The target was a cupin domain-containing protein from Paenibacillus.

Target sequence: MDKRYVTPADVDTLVLPWGEIQWLSEPSVTGSDRLATGIVSVAPGQGHERHNHPGCEEIIYVLEGKGEQFVEDEDGQAEKRIVQTGDLIQVPADRYHGTVNIGEDTLRLLVVYQTAEPALQLRNAPDCRIESAKNGR

Starting minibinder sequence: LSLDELRDAMRELYEKYREEYERRGMGGFEFMRFILRLAYKRLTGEELDDEEEARRILSKFYPI

Predicted complex (target, then binder):
């Protein structure tokens, strides 16, 4: 049954070495197959190293905390930027990028992906642990 | 060598070595490349020495 209204307790938490993500909208939750939306939590000093998403644009919005972010240009060059609560990062499809929590508290991000496939596949990562939704579904 | 077999071996080895690497402060992806090399050797008998190849193979497990 596809949800229209989602609270974090409705969804699983995917636990990875770099942090946690709750996919609030993706096919198994909302039926959305054109976007994936999640809340990422990153512990101090942790982060996601340089990576990209082939064919998939990403929006990152800082809900809480302070991070160090880079997004490479077409030539593979980038400068790191401080990002904090209220800032948005636009990551074009295919662009290499990465994020590190440089604060003393949890860095919390809203992430939106142009496609739903990444949300469906992340559960299969070899170091991914799943904490079941608190609302039993 | 299938990705499913490789993933299963990596998951097992991750749990075996996780506590040691957490104590050393190693980055999560650096640690998972170490785990990948161990799994690759277990399954094929060969070393995965090429750093770029190891990064390419590892990336197949992390779509975000």
């Amino acid at each position: 049954m596809d949800k229209r209204y989602v609270t974090p307790a409705d969804v699983d938490t995917l636990v990875l070495p770099w942090g946690e993500i709750q996919w609030l909208s993706e096919p198994s939750v909302t039926g959305s197959d054109r976007l994936a939306t999640g809340i990422v939590s990153v512990a101090p000093g942790q982060g996601h190293e340089r990576h990209n998403h082939p064919g998939c644009e990403e929006i990152i919005y800082v809900l809480e905390g302070k991070g160090e972010q880079f997004v490479e240009d077409e030539d593979g060059q980038a400068e790191k930027r401080i990002v904090q609560t209220g800032d948005l990062i636009q990551v074009p499809a295919d662009r290499y990028h990465g994020t590190v929590n440089i604060g003393e508290d949890t860095l919390r991000l809203l992430v939106v992906y142009q496609t739903a496939e990444p949300a469906l596949q992340l559960r299969n990562a070899p170091d991914c642990r799943i904490e079941s939704a608190k609302n039993g579904r | 060598l299938s990705l499913d077999e490789l993933r299963d071996a990596m998951r097992e080895l991750y749990e075996k070595y996780r506590e040691e690497y957490e104590r050393r402060g190693m980055g999560g992806f650096e640690f998972m490349r170490f785990i990948l090399r161990l799994a690759y050797k277990r399954l094929t008998g060969e070393e995965l020495d090429d750093e770029e190849e190891a990064r390419r193979i590892l990336s197949k497990f992390y779509p975000i």

All binding outcomes below were computed from predicted structures, and neither structures nor outcomes were measured.

The first variant changed the binder from Y to A at position 14, G to Y at position 28 and F to Y at position 29, and its computed binding was weaker than that of the starting design. Binder Y14 had rested against target D127, and binder F29 against target W18, H48 and E49, while G28 had only grazed target P17. The variant could not be placed reliably, so the cause remained unclear.

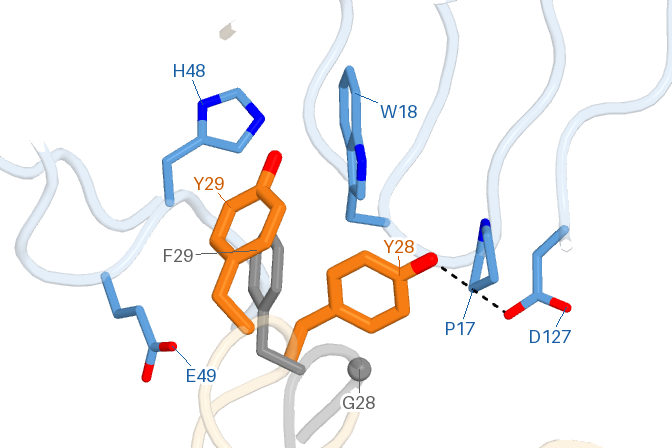
Substitutions to Y at positions 28 and 29 (old side chains gray, new orange), with target P17, W18, H48 and E49 in blue. Dashes in these pictures mark polar contacts in a single prediction; the text counts only contacts that most of the models share.

The variant with Y to R at position 14, E to M at position 15 and I to K at position 64 was predicted to bind far less strongly than the starting design. Binder I64 had lain among target W18, W23, Y113 and L122. A charged lysine probably suited this hydrophobic pocket poorly, although no dependable pose emerged and the substitutions were not separated.

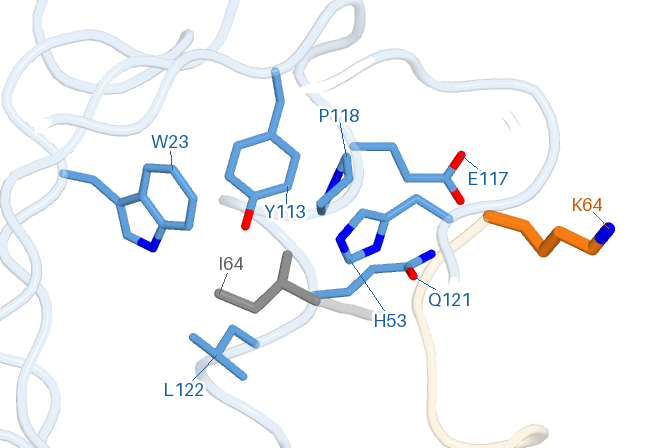
I to K at position 64, overlaid on the earlier pose, with target W23, Y113 and L122.

Binding was next examined for Y to W at position 14 with G to A at position 28, and the result was a predicted gain. Binder W14 kept the contact with target D127 and also reached P17, while binder A28 settled against target P17 and W18. The larger ring, the added methyl group or both may have covered this nonpolar patch better. Both substitutions were carried forward.

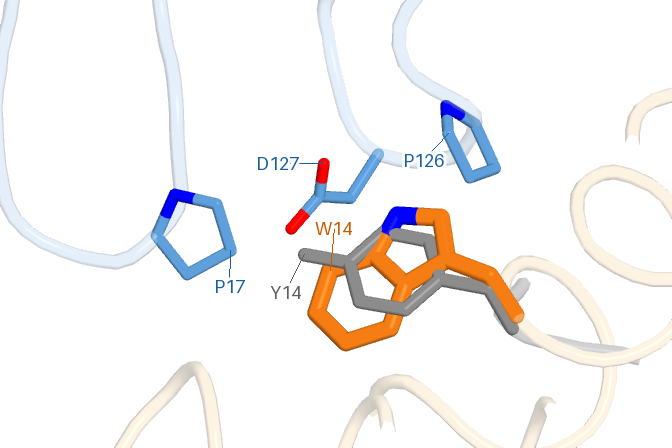
Y to W at position 14, with target P17, P126 and D127.

With F to T at position 29, the modelled binder engaged the target far worse than the best design so far, and its placement was uncertain. Small, polar threonine presumably could not replace the broad surface that the phenyl ring had offered to target W18, H48 and E49.

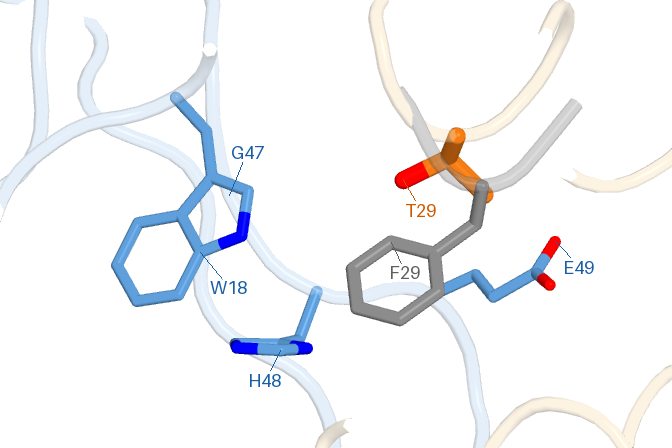
F to T at position 29, with target W18, H48 and E49.

Changing E to K at position 22, M to A at position 26 and D to E at position 49 helped predicted binding. Binder positions 22 and 49 had no persistent target contact before or after, and position 26 still only brushed target Q46, so these contacts did not explain the gain. All three substitutions were kept.

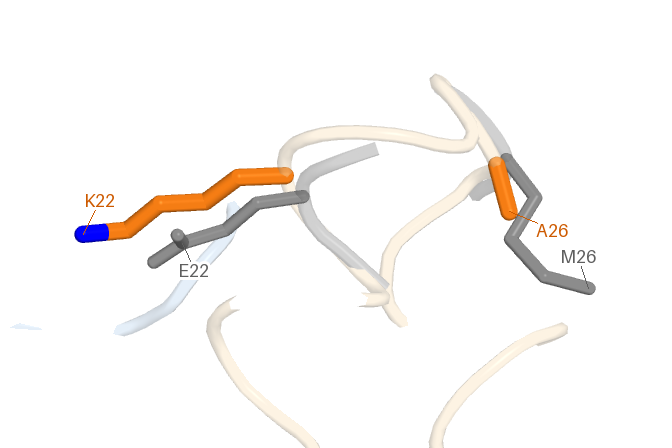
M to A at position 26 and E to K at position 22, with no target residue near enough to draw.

For F to L at position 29 with P to W at position 63, the computed effect was strongly negative relative to the best design so far. Binder P63 had fitted against target P118, Q121 and L122, with a backbone hydrogen bond to H53. Tryptophan may have been too bulky there, or leucine a poor substitute for the F29 ring; no reliable complex was available to distinguish these explanations.

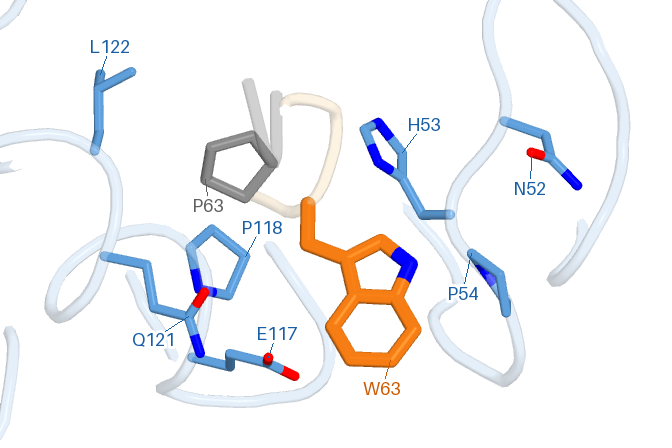
P to W at position 63, overlaid on the earlier pose, with target H53, P118, Q121 and L122.

The variant combining R to W at position 11, Y to L at position 21 and I to Q at position 64 was expected to bind much less strongly, and had no well-defined pose. In the best design so far, binder R11 hydrogen-bonded to the target backbone at N124 and A125, and binder Y21 lay against target P17. Losing either interaction, or placing a polar amide in the pocket occupied by I64, could have been responsible.

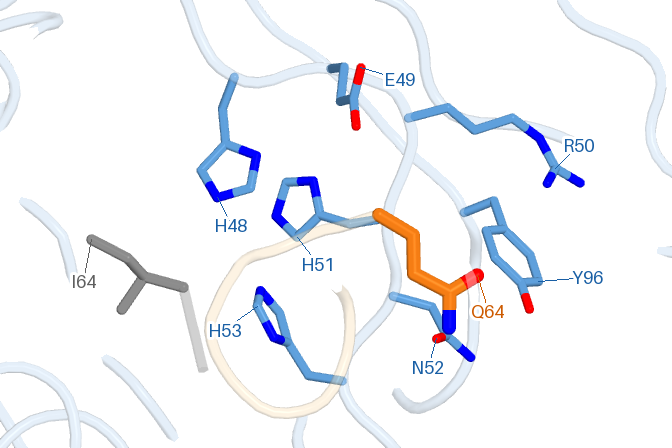
I to Q at position 64, overlaid on the earlier pose, with target H48, H51 and H53.

Examination of W to V at position 14, A to S at position 28 and R to I at position 55 gave a large predicted loss. The substitutions removed the ring spanning target P17 and D127, added a hydroxyl where alanine had met target W18, and took away a charge paired with target E49. Their separate effects were unresolved, as was the bound structure.

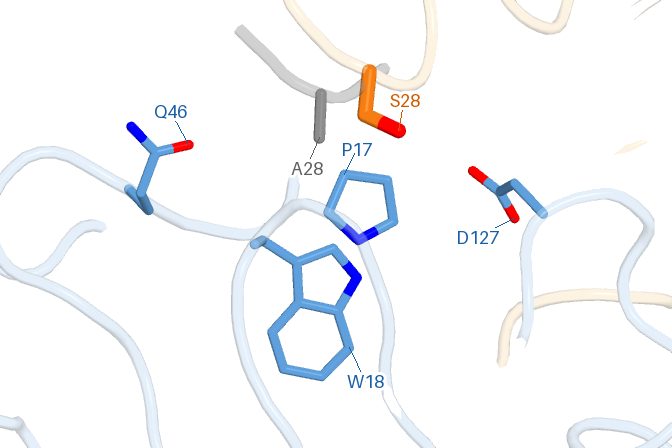
A to S at position 28, with target P17, W18 and Q46.

With R to V at position 7, Y to H at position 21 and Y to F at position 62, predicted engagement was far poorer than for the best design so far. Binder V7 retained target P126 but not N124, and binder H21 lost target P17. Lacking the hydroxyl, binder F62 made no hydrogen bond to target D127 and lay against W18 and H48 instead. The whole binder shifted, suggesting that some of the original contacts had set its orientation.

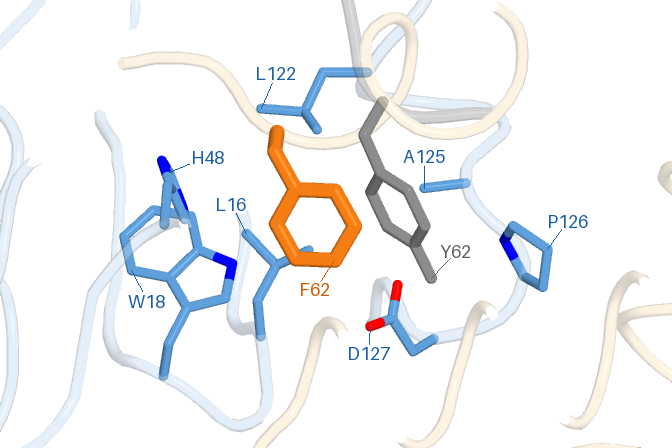
Y to F at position 62, with target W18, H48, A125 and D127.

The single change of R to Y at position 55 greatly hurt predicted binding. The salt bridge to target E49 gave way to a glancing contact with R50, and the binder moved, drawing its A28 and F29 away from target W18. The charge pair had probably helped anchor the binder.

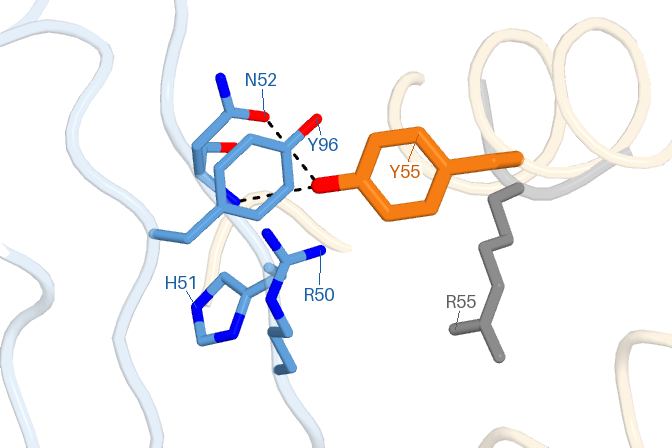
R to Y at position 55, with the earlier binder overlaid on the new pose near target R50, H51 and N52.

For R to Y at position 11 with R to V at position 33, computed binding fell far below that of the best design so far, with no trustworthy pose. Binder R11 had donated hydrogen bonds to the target backbone, and binder R33 had formed a salt bridge with target E49. Neither replacement offered arginine's flexible, charged side chain, and either loss may have mattered.

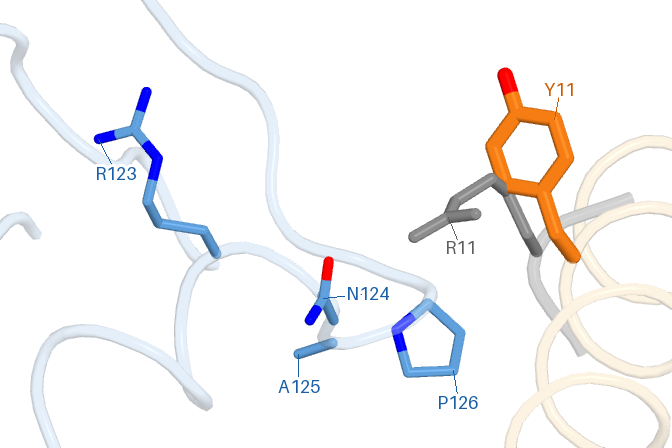
R to Y at position 11, with target N124, A125 and P126.

The variant with R to L at position 7 alone was predicted to bind far more weakly and could not be positioned with confidence. Binder R7 had lain along target N124 and P126. Like the earlier valine, leucine may have lacked the reach or polar tip suited to this site.

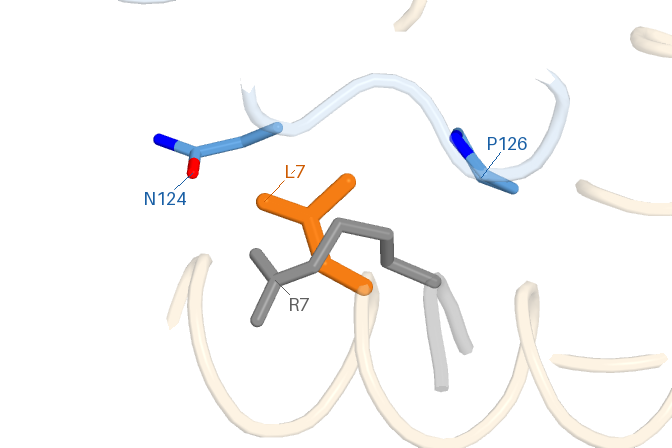
R to L at position 7, with target N124 and P126.

Binding was assessed for G to L at position 27, A to N at position 28 and R to Y at position 33, and the prediction was a large loss. Binder L27 met target E49, and binder N28 hydrogen-bonded to target E49 and D127. However, Y33 made no lasting contact, and binder positions 33 and 55 both lost their salt bridges to target E49. The new contacts apparently did not compensate.

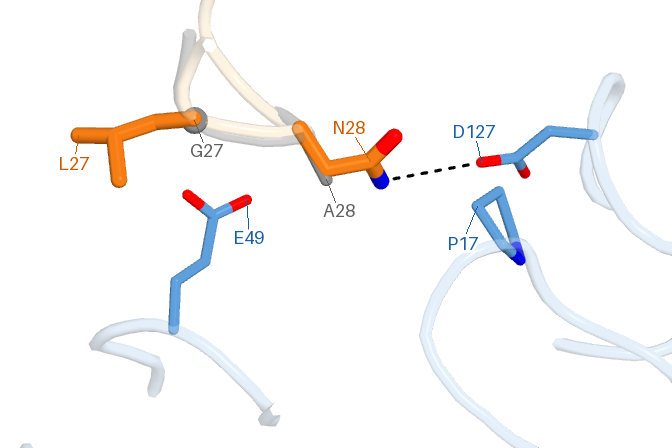
A to N at position 28 and G to L at position 27, with the earlier binder overlaid on the new pose near target P17, E49 and D127.

With Y to Q at position 21 and R to F at position 55, the target was engaged far less well in the model than by the best design so far. Neither new residue held a target contact, whereas their predecessors had met P17 and E49, respectively. Binder W14 also lost target P17, so the disruption seemed to spread beyond the substituted sites.

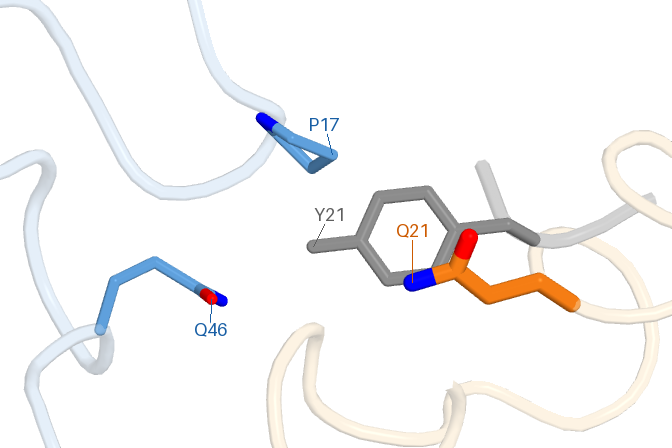
Y to Q at position 21, with target P17 and Q46.

Changing R to G at position 55 severely impaired predicted binding. Its salt bridge to target E49 vanished, as did that of binder R33. Since small, aliphatic and aromatic replacements had all accompanied large losses, the missing charge was the likeliest common cause.

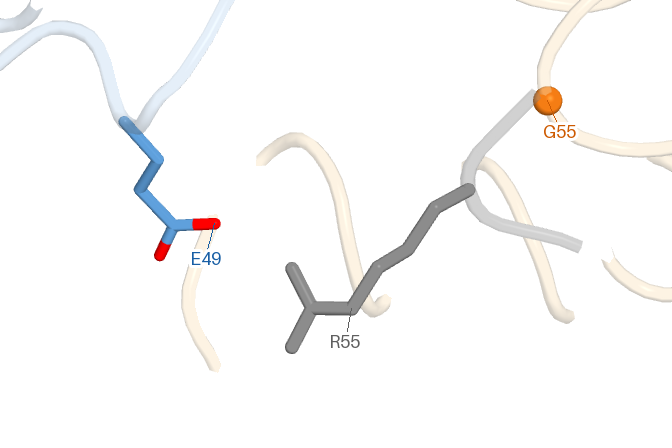
R to G at position 55, with target E49.

For G to K at position 27, the computed effect on binding was positive relative to the best design so far. Glycine had only skimmed target Q46, whereas lysine hydrogen-bonded to the backbone of target G45. Binder Y21 and the A26 backbone also gained hydrogen bonds to target Q46. This polar network probably outweighed the lost contact between binder M32 and target P126, and the substitution was kept.

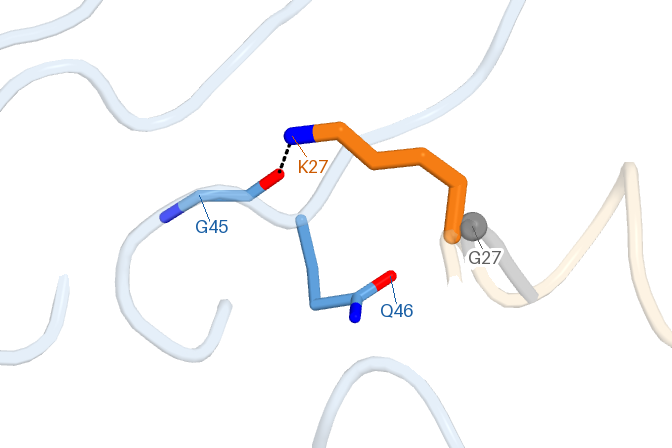
G to K at position 27, with target G45 and Q46.

The best design overall carried W14, K22, A26, K27, A28 and E49, and was predicted to bind far better than the starting design.

Final sequence: LSLDELRDAMRELWEKYREEYKRRGAKAFEFMRFILRLAYKRLTGEELEDEEEARRILSKFYPI

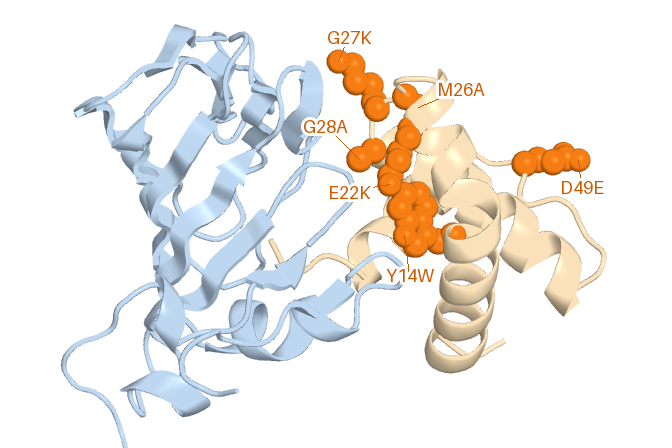
The final complex, with the target pale blue, the binder pale orange and side chains differing from the start as orange spheres.

Taken together, the predictions favored a binder with nonpolar anchors supported by specific polar contacts. Binder I64 filled the pocket of target W18, W23, Y113 and L122, with P63 against the adjoining target helix. An aromatic F29 covered target H48 and E49, while aromatic W14 and Y21 and a small A28 surrounded target P17. Of these residues, only F29 was tested alone.

The favored polar groups were arginines at binder positions 33 and 55 for target E49, arginines at 7 and 11 for the target backbone around N124 and A125, lysine at 27 for target G45, and tyrosine at 62 for target D127. Single substitutions supported the choices at 7, 27 and 55. The predictions argued against replacing these arginines with neutral residues or shrinking F29 and, less conclusively, against a polar residue at 64, a bulky one at 63 or loss of the ring at 14.